The binder covers a mostly helical surface of an Exportin-1 C-terminal domain-containing protein from flowering plants (Mesangiospermae). Phenylalanines and leucines make much of this surface hydrophobic, while serines and other polar residues offer hydrogen bonds. All structures and binding effects described here are computed, so experiments might tell a different story.

Target sequence: MRSIFFFWQCASAIDSLAAFYFNNITAGDNPPSPAALNLARHIGELPSLFPQILKSLFEIIIFEDAGNQWSLSRPILSLIMISEQMFSDLRAQILASQPLDQQQRLSQCFDKLMTDVTRSLEPKNRDRFTQNLTTFRHDFRAK

Starting binder: NMSKEEKVVKAFSKLMEKYEKAFEKFQKSKGSSDEDEEEFVEALIELLEALGTMTDEELEEFVKKKKKEAN

Structure prediction before any mutation:
Amino acid sequence: MRSIFFFWQCASAIDSLAAFYFNNITAGDNPPSPAALNLARHIGELPSLFPQILKSLFEIIIFEDAGNQWSLSRPILSLIMISEQMFSDLRAQILASQPLDQQQRLSQCFDKLMTDVTRSLEPKNRDRFTQNLTTFRHDFRAK
Amino acid sequence: NMSKEEKVVKAFSKLMEKYEKAFEKFQKSKGSSDEDEEEFVEALIELLEALGTMTDEELEEFVKKKKKEAN
Repeated sequence: MRSIFFFWQCASAIDSLAAFYFNNITAGDNPPSPAALNLARHIGELPSLFPQILKSLFEIIIFEDAGNQWSLSRPILSLIMISEQMFSDLRAQILASQPLDQQQRLSQCFDKLMTDVTRSLEPKNRDRFTQNLTTFRHDFRAK
Repeated sequence: NMSKEEKVVKAFSKLMEKYEKAFEKFQKSKGSSDEDEEEFVEALIELLEALGTMTDEELEEFVKKKKKEAN
């Protein structure tokens, strides 16, 4: 996917679905509601959906010159919170695509992205992640 | 007759509208309606499935249409 304008149009919807999944399936204390069970079933039938969306969002952050990264910080964090494994796999995929002499530095960029970020979608944590994402984009693109 | 791309963009726009209406109902219910919650989740799934199946050409047509509507 190559249109940042398109992802800006859908950023809220992506965040809404991922946040619902996190709050009701990943982090939920109570038995999942019928809607949450239905969502888990659909996501299980579409195992590439969230990974592909997260990958596209990171590609925009890394490669696009558009200046409205704030609108993407919300869906990115919500997707990361769904699955540590999904984010770890994407991180590995992105790093493997980079020159070998850059991989340690770029790995540190990902470490800084998650600094002081907890497993939470509360406003404080979202604000911290938005700050970290801005730094990540700057540092990742510096070369 | 509409092209294939125009049909997909029109269908996606309808899914966006369905999502927006379902979201408003779900927010108003404040979690007290299982039916509203299910409708909201189903609308989101349909919207994001459509997002994942659009080609680059279909995405470009959608962007042109939304830019025109914004002007």

The binder is a 71-residue miniprotein with three helices. Helix 1 lays Phe12 and Tyr19 along the target helix that carries Phe6, Cys10, Ala13 and Ser16. Helix 2 presents Phe40, Val41, Leu44, Ile45 and Leu48 to the region around target Leu17, Phe20 and Leu39, and helix 3 covers target Phe5 and Phe6. Each trial alters the best design so far, called the parent, and is judged against it.

## Trial 1: Glu42Tyr

Glu42Tyr, in helix 2, gives a poorer predicted binder. The parent's glutamate hydrogen-bonds to target Asn38, whereas the variant cannot be placed reliably on the target. A large ring replaces a flexible, charged side chain, but without a trustworthy structure the cause stays open. Glu42 is kept.

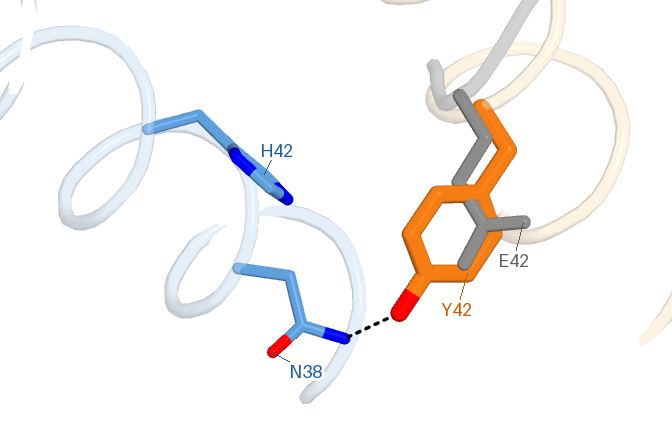
Glu42Tyr, with the old side chain in gray, the new one in orange, and target Asn38 and His42 in blue. These views use one predicted model apiece and draw its polar contacts as dashes; the text follows the consensus of the predictions, so the two can differ.

## Trial 2: Met54Val

The calculation disfavors Met54Val, so the parent stands. This loop methionine has no consistent contact with the target, and the valine variant's position is uncertain. The contacts do not explain the loss.

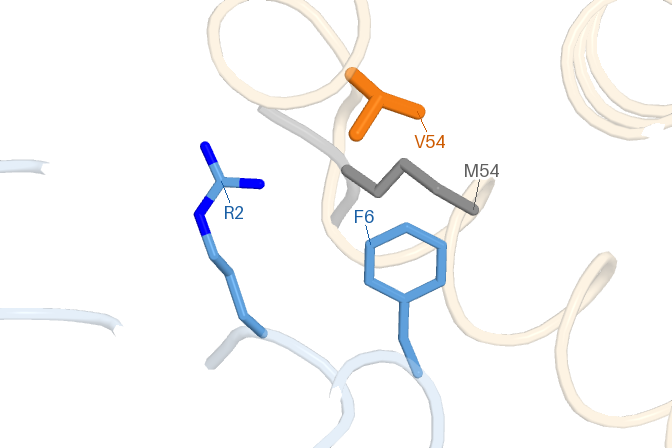
Met54Val, shown with target Arg2 and Phe6.

## Trial 3: Leu47Lys

Leu47Lys is predicted to diminish binding and is dropped. The helix 2 leucine only grazes target Ala13, yet the variant has no dependable binding arrangement. One possibility is that leucine supports the binder's own hydrophobic packing, where a charge would be costly.

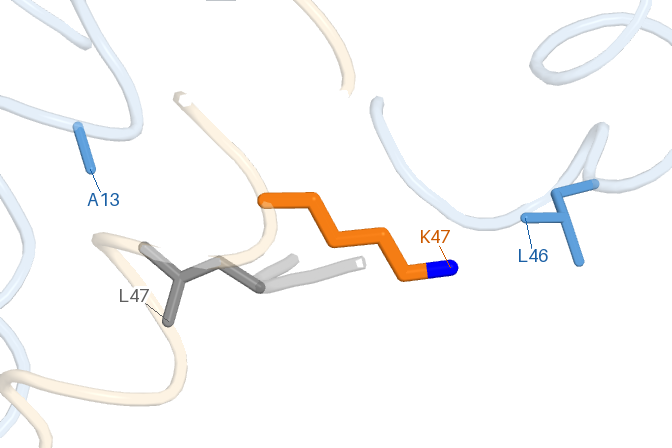
Leu47Lys, with the variant overlaid on the parent's pose near target Ala13 and Leu46.

## Trial 4: Leu44Tyr

With Leu44Tyr, the design is a poorer predicted binder. Leu44 rests against target Ser16 and Leu17 from the middle of helix 2, and no convincing complex emerges with tyrosine. A rigid ring with a polar tip may fit badly in a space suited to leucine, which stays.

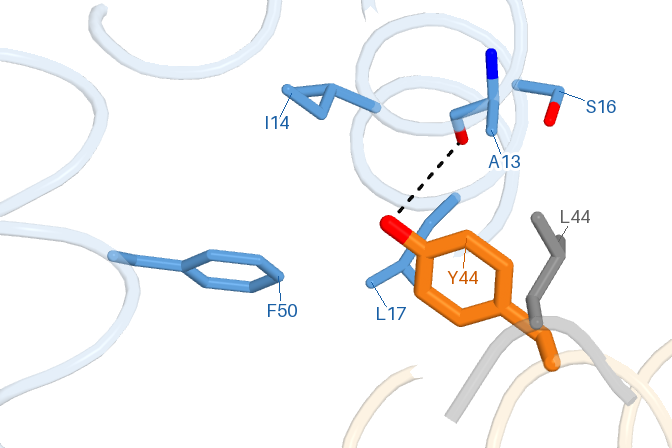
Leu44Tyr among target Ala13, Ile14, Ser16, Leu17 and Phe50.

## Trial 5: Tyr19Trp

Tyr19Trp, in helix 1, is disfavored by the calculation. Tyrosine lies against target Ala13 and Ser16 and hydrogen-bonds to that serine, while the variant's contacts are too uncertain to read. Tryptophan is larger and lacks the hydroxyl, and either difference could matter. The parent keeps Tyr19.

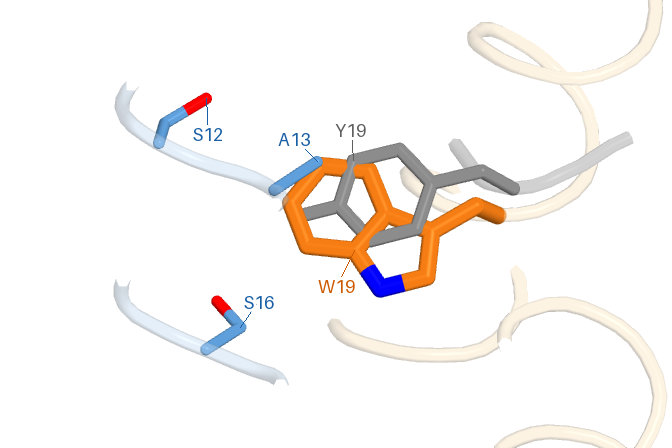
Tyr19Trp beside target Ser12, Ala13 and Ser16.

## Trial 6: Glu37Leu

Glu37Leu leaves predicted binding about the same and is not adopted. Leucine preserves this helix 2 position's packing against target Phe20 and Ala35 but gives up the hydrogen bond to Ser33. The binder also shifts: its Tyr19 leaves target Ser16 for Cys10, its Phe12 loses Cys10, and its Phe23 meets target Ser12 and Ala13. These gains and losses may roughly cancel.

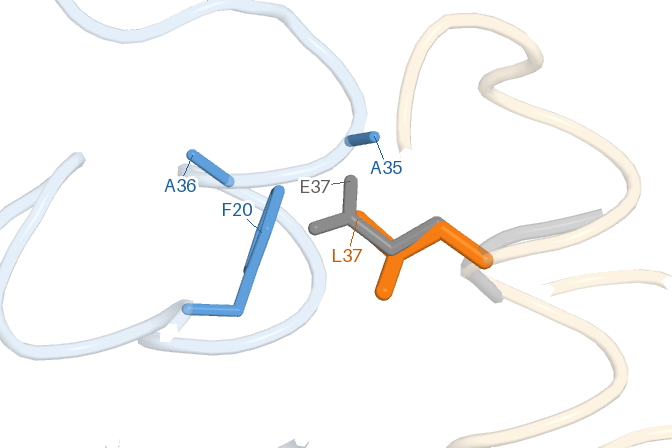
Glu37Leu, with the parent overlaid on the new pose near target Phe20, Ala35 and Ala36.

## Trial 7: Val41Leu

Val41Leu makes a poorer predicted binder. From helix 2, valine nestles among target Phe20, Ala35 and Leu39, but the leucine variant finds no clear placement. Both residues are hydrophobic, so leucine's extra length or different branching is the likelier problem. Val41 remains.

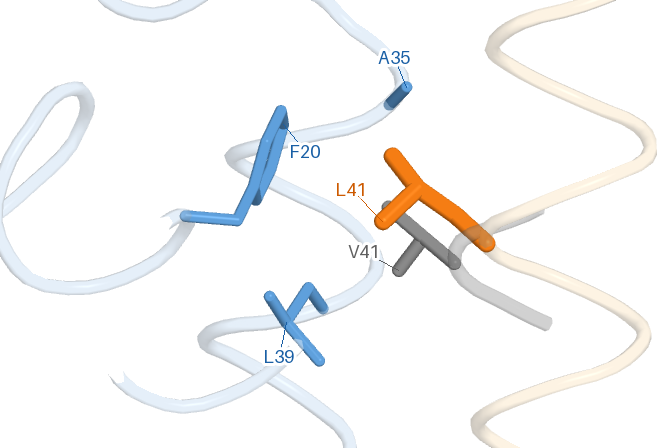
Val41Leu with target Phe20, Ala35 and Leu39.

## Trial 8: Glu37Phe, Glu42Gln and Ile45His

Together, Glu37Phe, Glu42Gln and Ile45His are predicted to diminish binding, and none is kept. In the parent's helix 2, Glu37 contacts target Phe20, Ser33 and Ala35, Glu42 bonds to target Asn38, and Ile45 lies against target Leu39 and His42. The variant yields no reliable complex. A polar histidine may suit that hydrophobic contact less well than isoleucine, but no single change can be blamed.

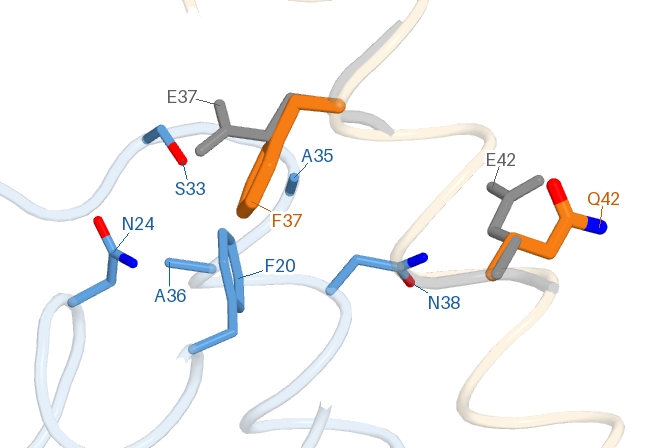
Glu37Phe and Glu42Gln, with the variant overlaid on the parent's pose near target Phe20, Ser33, Ala35 and Asn38.

## Trial 9: Tyr19Phe

The calculation disfavors Tyr19Phe, leaving the parent unchanged. Phenylalanine retains the ring that meets target Ala13 and Ser16 but cannot make tyrosine's hydrogen bond, and the variant's placement is doubtful. Read alongside Tyr19Trp, this suggests that the hydroxyl matters, although the shifted binder of trial 6 manages without the Ser16 bond.

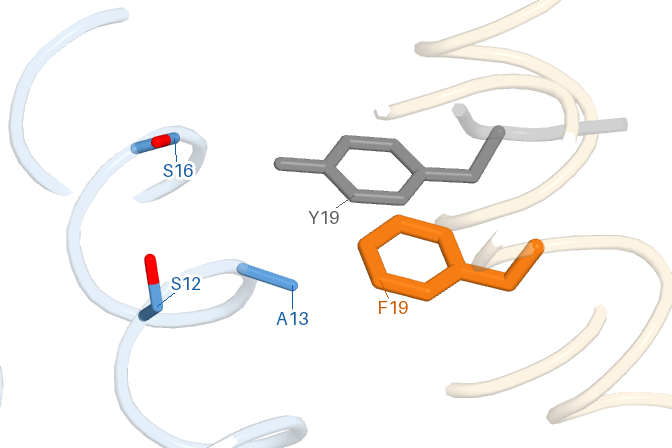
Tyr19Phe beside target Ser12, Ala13 and Ser16.

## Trial 10: Leu59Ile

Leu59Ile is predicted to boost binding greatly, and the variant becomes the parent. Both side chains sit against target Phe6 from helix 3. Isoleucine branches closer to the backbone and may fit differently, but the contacts do not explain so large a gain. Binder Glu42 also loses its hydrogen bond to target Asn38, which suggests that this bond is dispensable.

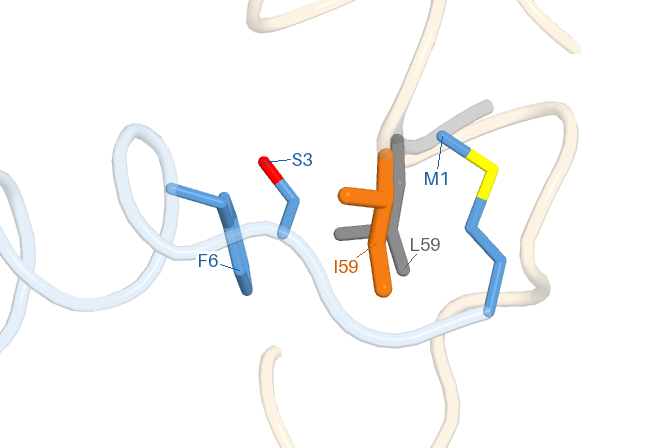
Leu59Ile with target Met1, Ser3 and Phe6.

## Trial 11: Asp34Gln

Asp34Gln makes little difference to predicted binding. The aspartate, near the start of helix 2, has no stable target contact, and the longer glutamine merely brushes target Pro34. So light a touch probably contributes little, and Asp34 stays.

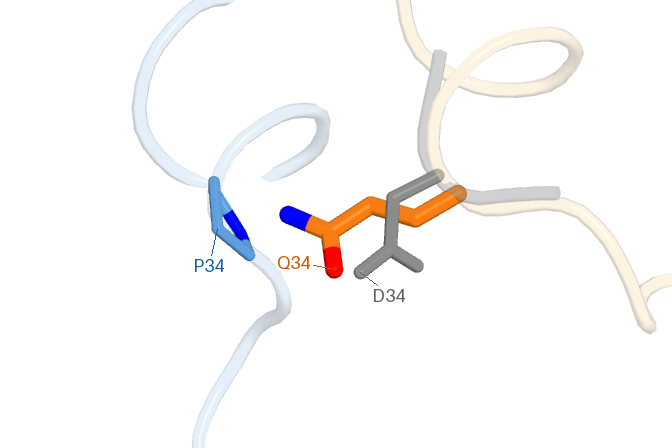
Binder change Asp34Gln near target Pro34.

## Trial 12: Phe62Tyr

Phe62Tyr produces a better predicted binder and is carried forward. This helix 3 ring stays on target Phe6 but loses its packing with Gln9. Elsewhere, binder Met16, Leu44 and Leu48 gain contacts with target Ala13, Leu39 and His42, respectively, while binder Val41 leaves target Leu39 and binder Lys66 leaves target Phe5. The added hydroxyl shows no hydrogen bond to the target, so the benefit may come from this wider repacking.

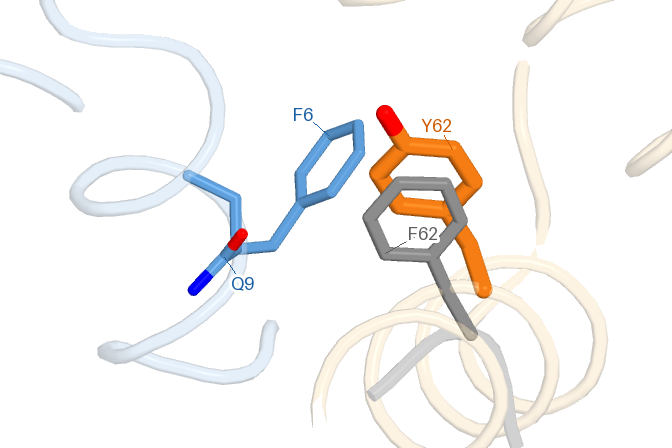
Phe62Tyr next to target Phe6 and Gln9.

## Trial 13: Thr55Tyr

Thr55Tyr is strongly disfavored by the calculation and is discarded. The loop threonine makes no lasting target contact, whereas tyrosine reaches target Arg2, Phe7, Leu49, Gln52 and Ile53 and hydrogen-bonds to Ser56. Binder Leu44 also gains target Phe20. However, the hydrogen bonds from binder Tyr19 to target Ser12 and from binder Glu49 to target His42 disappear, as does binder Ile45's contact with target Asn38. Accommodating the ring may disturb interactions worth more than those it adds.

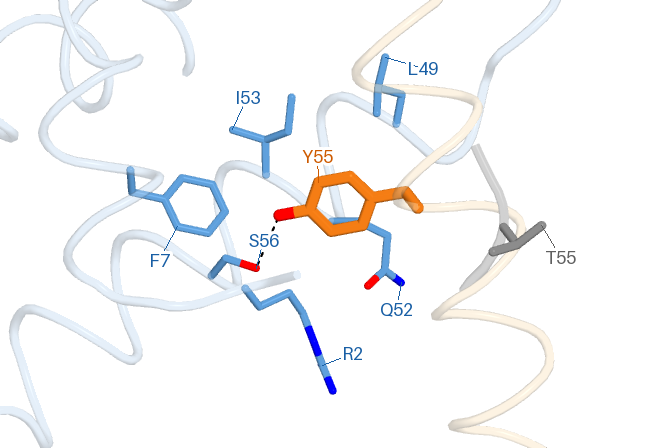
Thr55Tyr, with the parent overlaid on the new pose among target Arg2, Phe7, Leu49, Gln52, Ile53 and Ser56.

## Trial 14: Phe23Lys

The calculation favors Phe23Lys, which joins the parent. The helix 1 phenylalanine only skims target Ser16, while lysine hydrogen-bonds to target Ser12. A flexible side chain ending in an amino group plausibly suits these serines better than a loosely engaged hydrophobic ring.

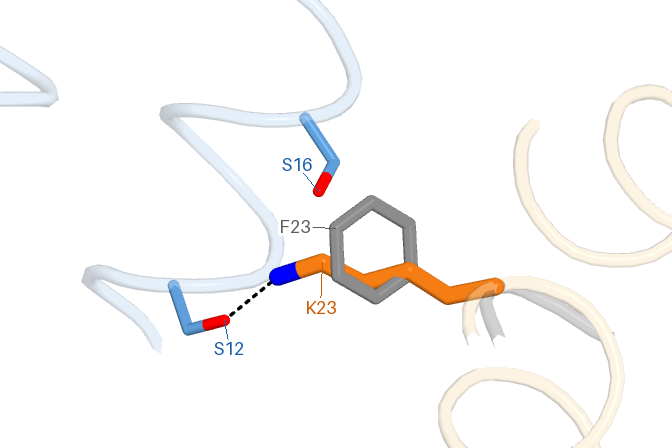
Phe23Lys with target Ser12 and Ser16.

## Trial 15: Ser3Glu, Glu37Gln and Ile59Gln

The combination of Ser3Glu, Glu37Gln and Ile59Gln is predicted to boost binding, and all three are retained. Position 3, in helix 1, has no regular target contact before or after. Gln37, like the glutamate, meets target Phe20 and hydrogen-bonds to Ser33. Gln59 keeps target Phe6 and trades target Arg2 for target Ser3. Credit cannot be divided, though in this setting position 59 evidently tolerates a polar residue.

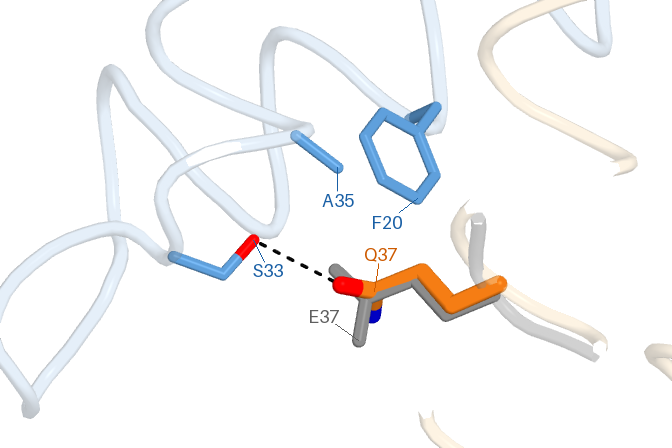
Glu37Gln with target Phe20, Ser33 and Ala35.

## Trial 16: Asp34Gln

Tried on the current parent, Asp34Gln is again about neutral for predicted binding. Neither side chain holds a contact with the target, consistent with a position on the fringe of the interface. The change is set aside.

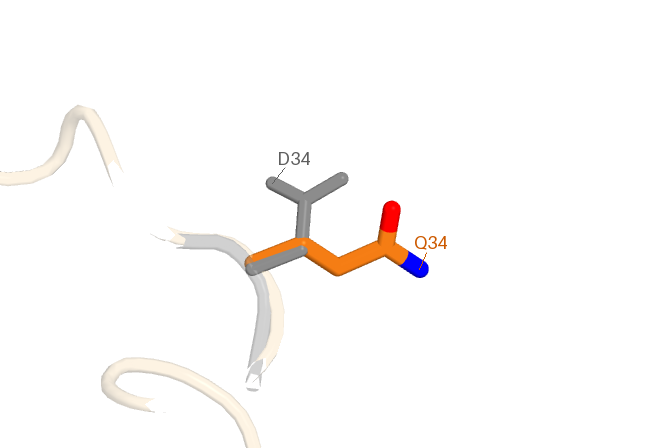
Asp34Gln, with no target residue near enough to draw.

## Trial 17: Leu44Ile

Leu44Ile gives a far poorer predicted binder, so leucine is kept. In this parent, Leu44 spans target Leu17, Phe20 and Leu39, and of these isoleucine holds only Leu17. The two residues are isomers, so this result, like that of Leu44Tyr, points to a need for leucine's particular shape.

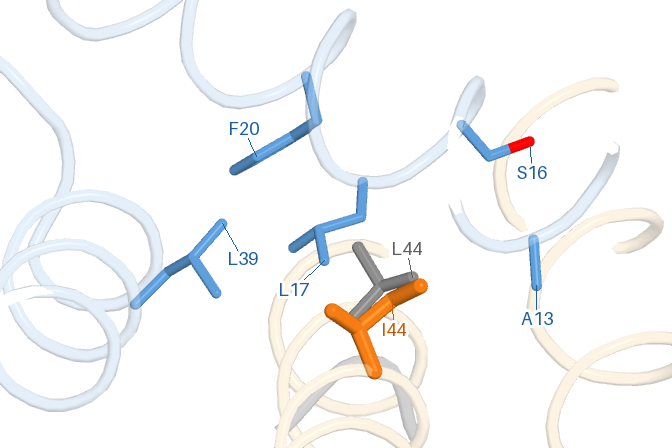
Leu44Ile among target Ala13, Ser16, Leu17, Phe20 and Leu39.

## Trial 18: Glu38Asp and Leu51Met

Glu38Asp and Leu51Met, both in helix 2, are jointly favored by the calculation and are kept. Asp38 makes only glancing contact with target Ala35, as the glutamate does. Met51 retains target Phe6 and Phe7 and exchanges Leu49 for Cys10 and Ile14. Binder Phe40 gains target Ser16, while binder Met16 loses target Ala13 and binder Leu44 loses target Phe20 and Leu39. Flexible methionine may follow the hydrophobic surface more closely, but its effect is not separated from that of Asp38.

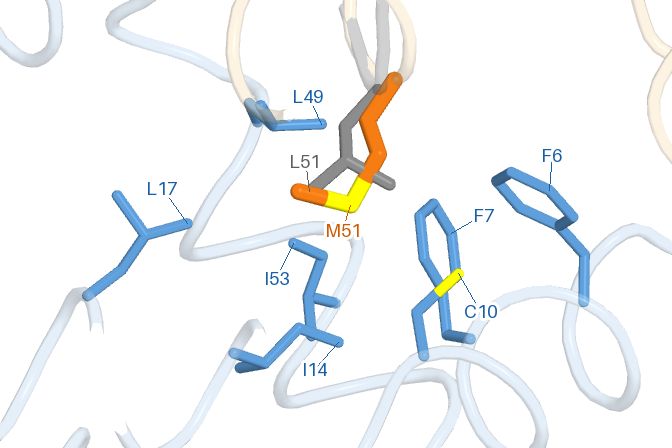
Leu51Met with target Phe6, Phe7, Cys10, Ile14 and Leu49.

## The resulting design

The design from trial 18 is the best overall, a far better predicted binder than the start, with a confidently modelled interface. It carries Ser3Glu, Phe23Lys, Glu37Gln, Glu38Asp, Leu51Met, Leu59Gln (by way of isoleucine) and Phe62Tyr.

Final binder: NMEKEEKVVKAFSKLMEKYEKAKEKFQKSKGSSDEDQDEFVEALIELLEAMGTMTDEEQEEYVKKKKKEAN

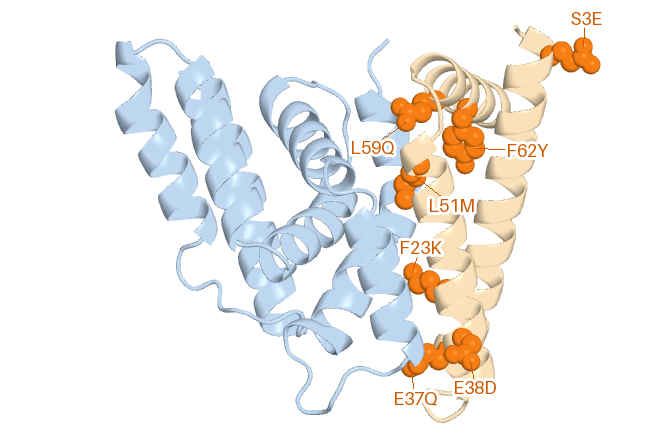
The final complex, with the target in pale blue, the binder in pale orange, and side chains that differ from the start as orange spheres.

## What this target wants from a binder

The predictions favor a closely fitted hydrophobic stripe on helix 2. Binder Phe40 and Val41 cover target Phe20, Leu44 and Leu48 cover target Leu17, and Ile45 meets target Leu39 and His42. Binder Met51 extends the stripe to target Phe6, Phe7, Cys10 and Ile14. Shape appears to count: valine is preferred to leucine at position 41, and leucine to tyrosine or isoleucine at 44.

Beside the stripe, the favored design supplies hydrogen-bonding partners: Tyr19 for target Ser12 and Ser16, Lys23 for target Ser12, Gln37 for target Ser33, and Glu49 for target His42. Target Phe6 is surrounded by binder Phe12, Met54, Gln59, Tyr62 and Val63. There, tyrosine is preferred to phenylalanine at 62, while 59 does much better with isoleucine than leucine and accepts glutamine alongside other changes.

The predictions argue against removing the Tyr19 hydroxyl, placing lysine at 47 or valine at 54, and introducing tyrosine at 42 or 55. They favor preserving the central fit and the polar contacts around it over simply touching more of the target.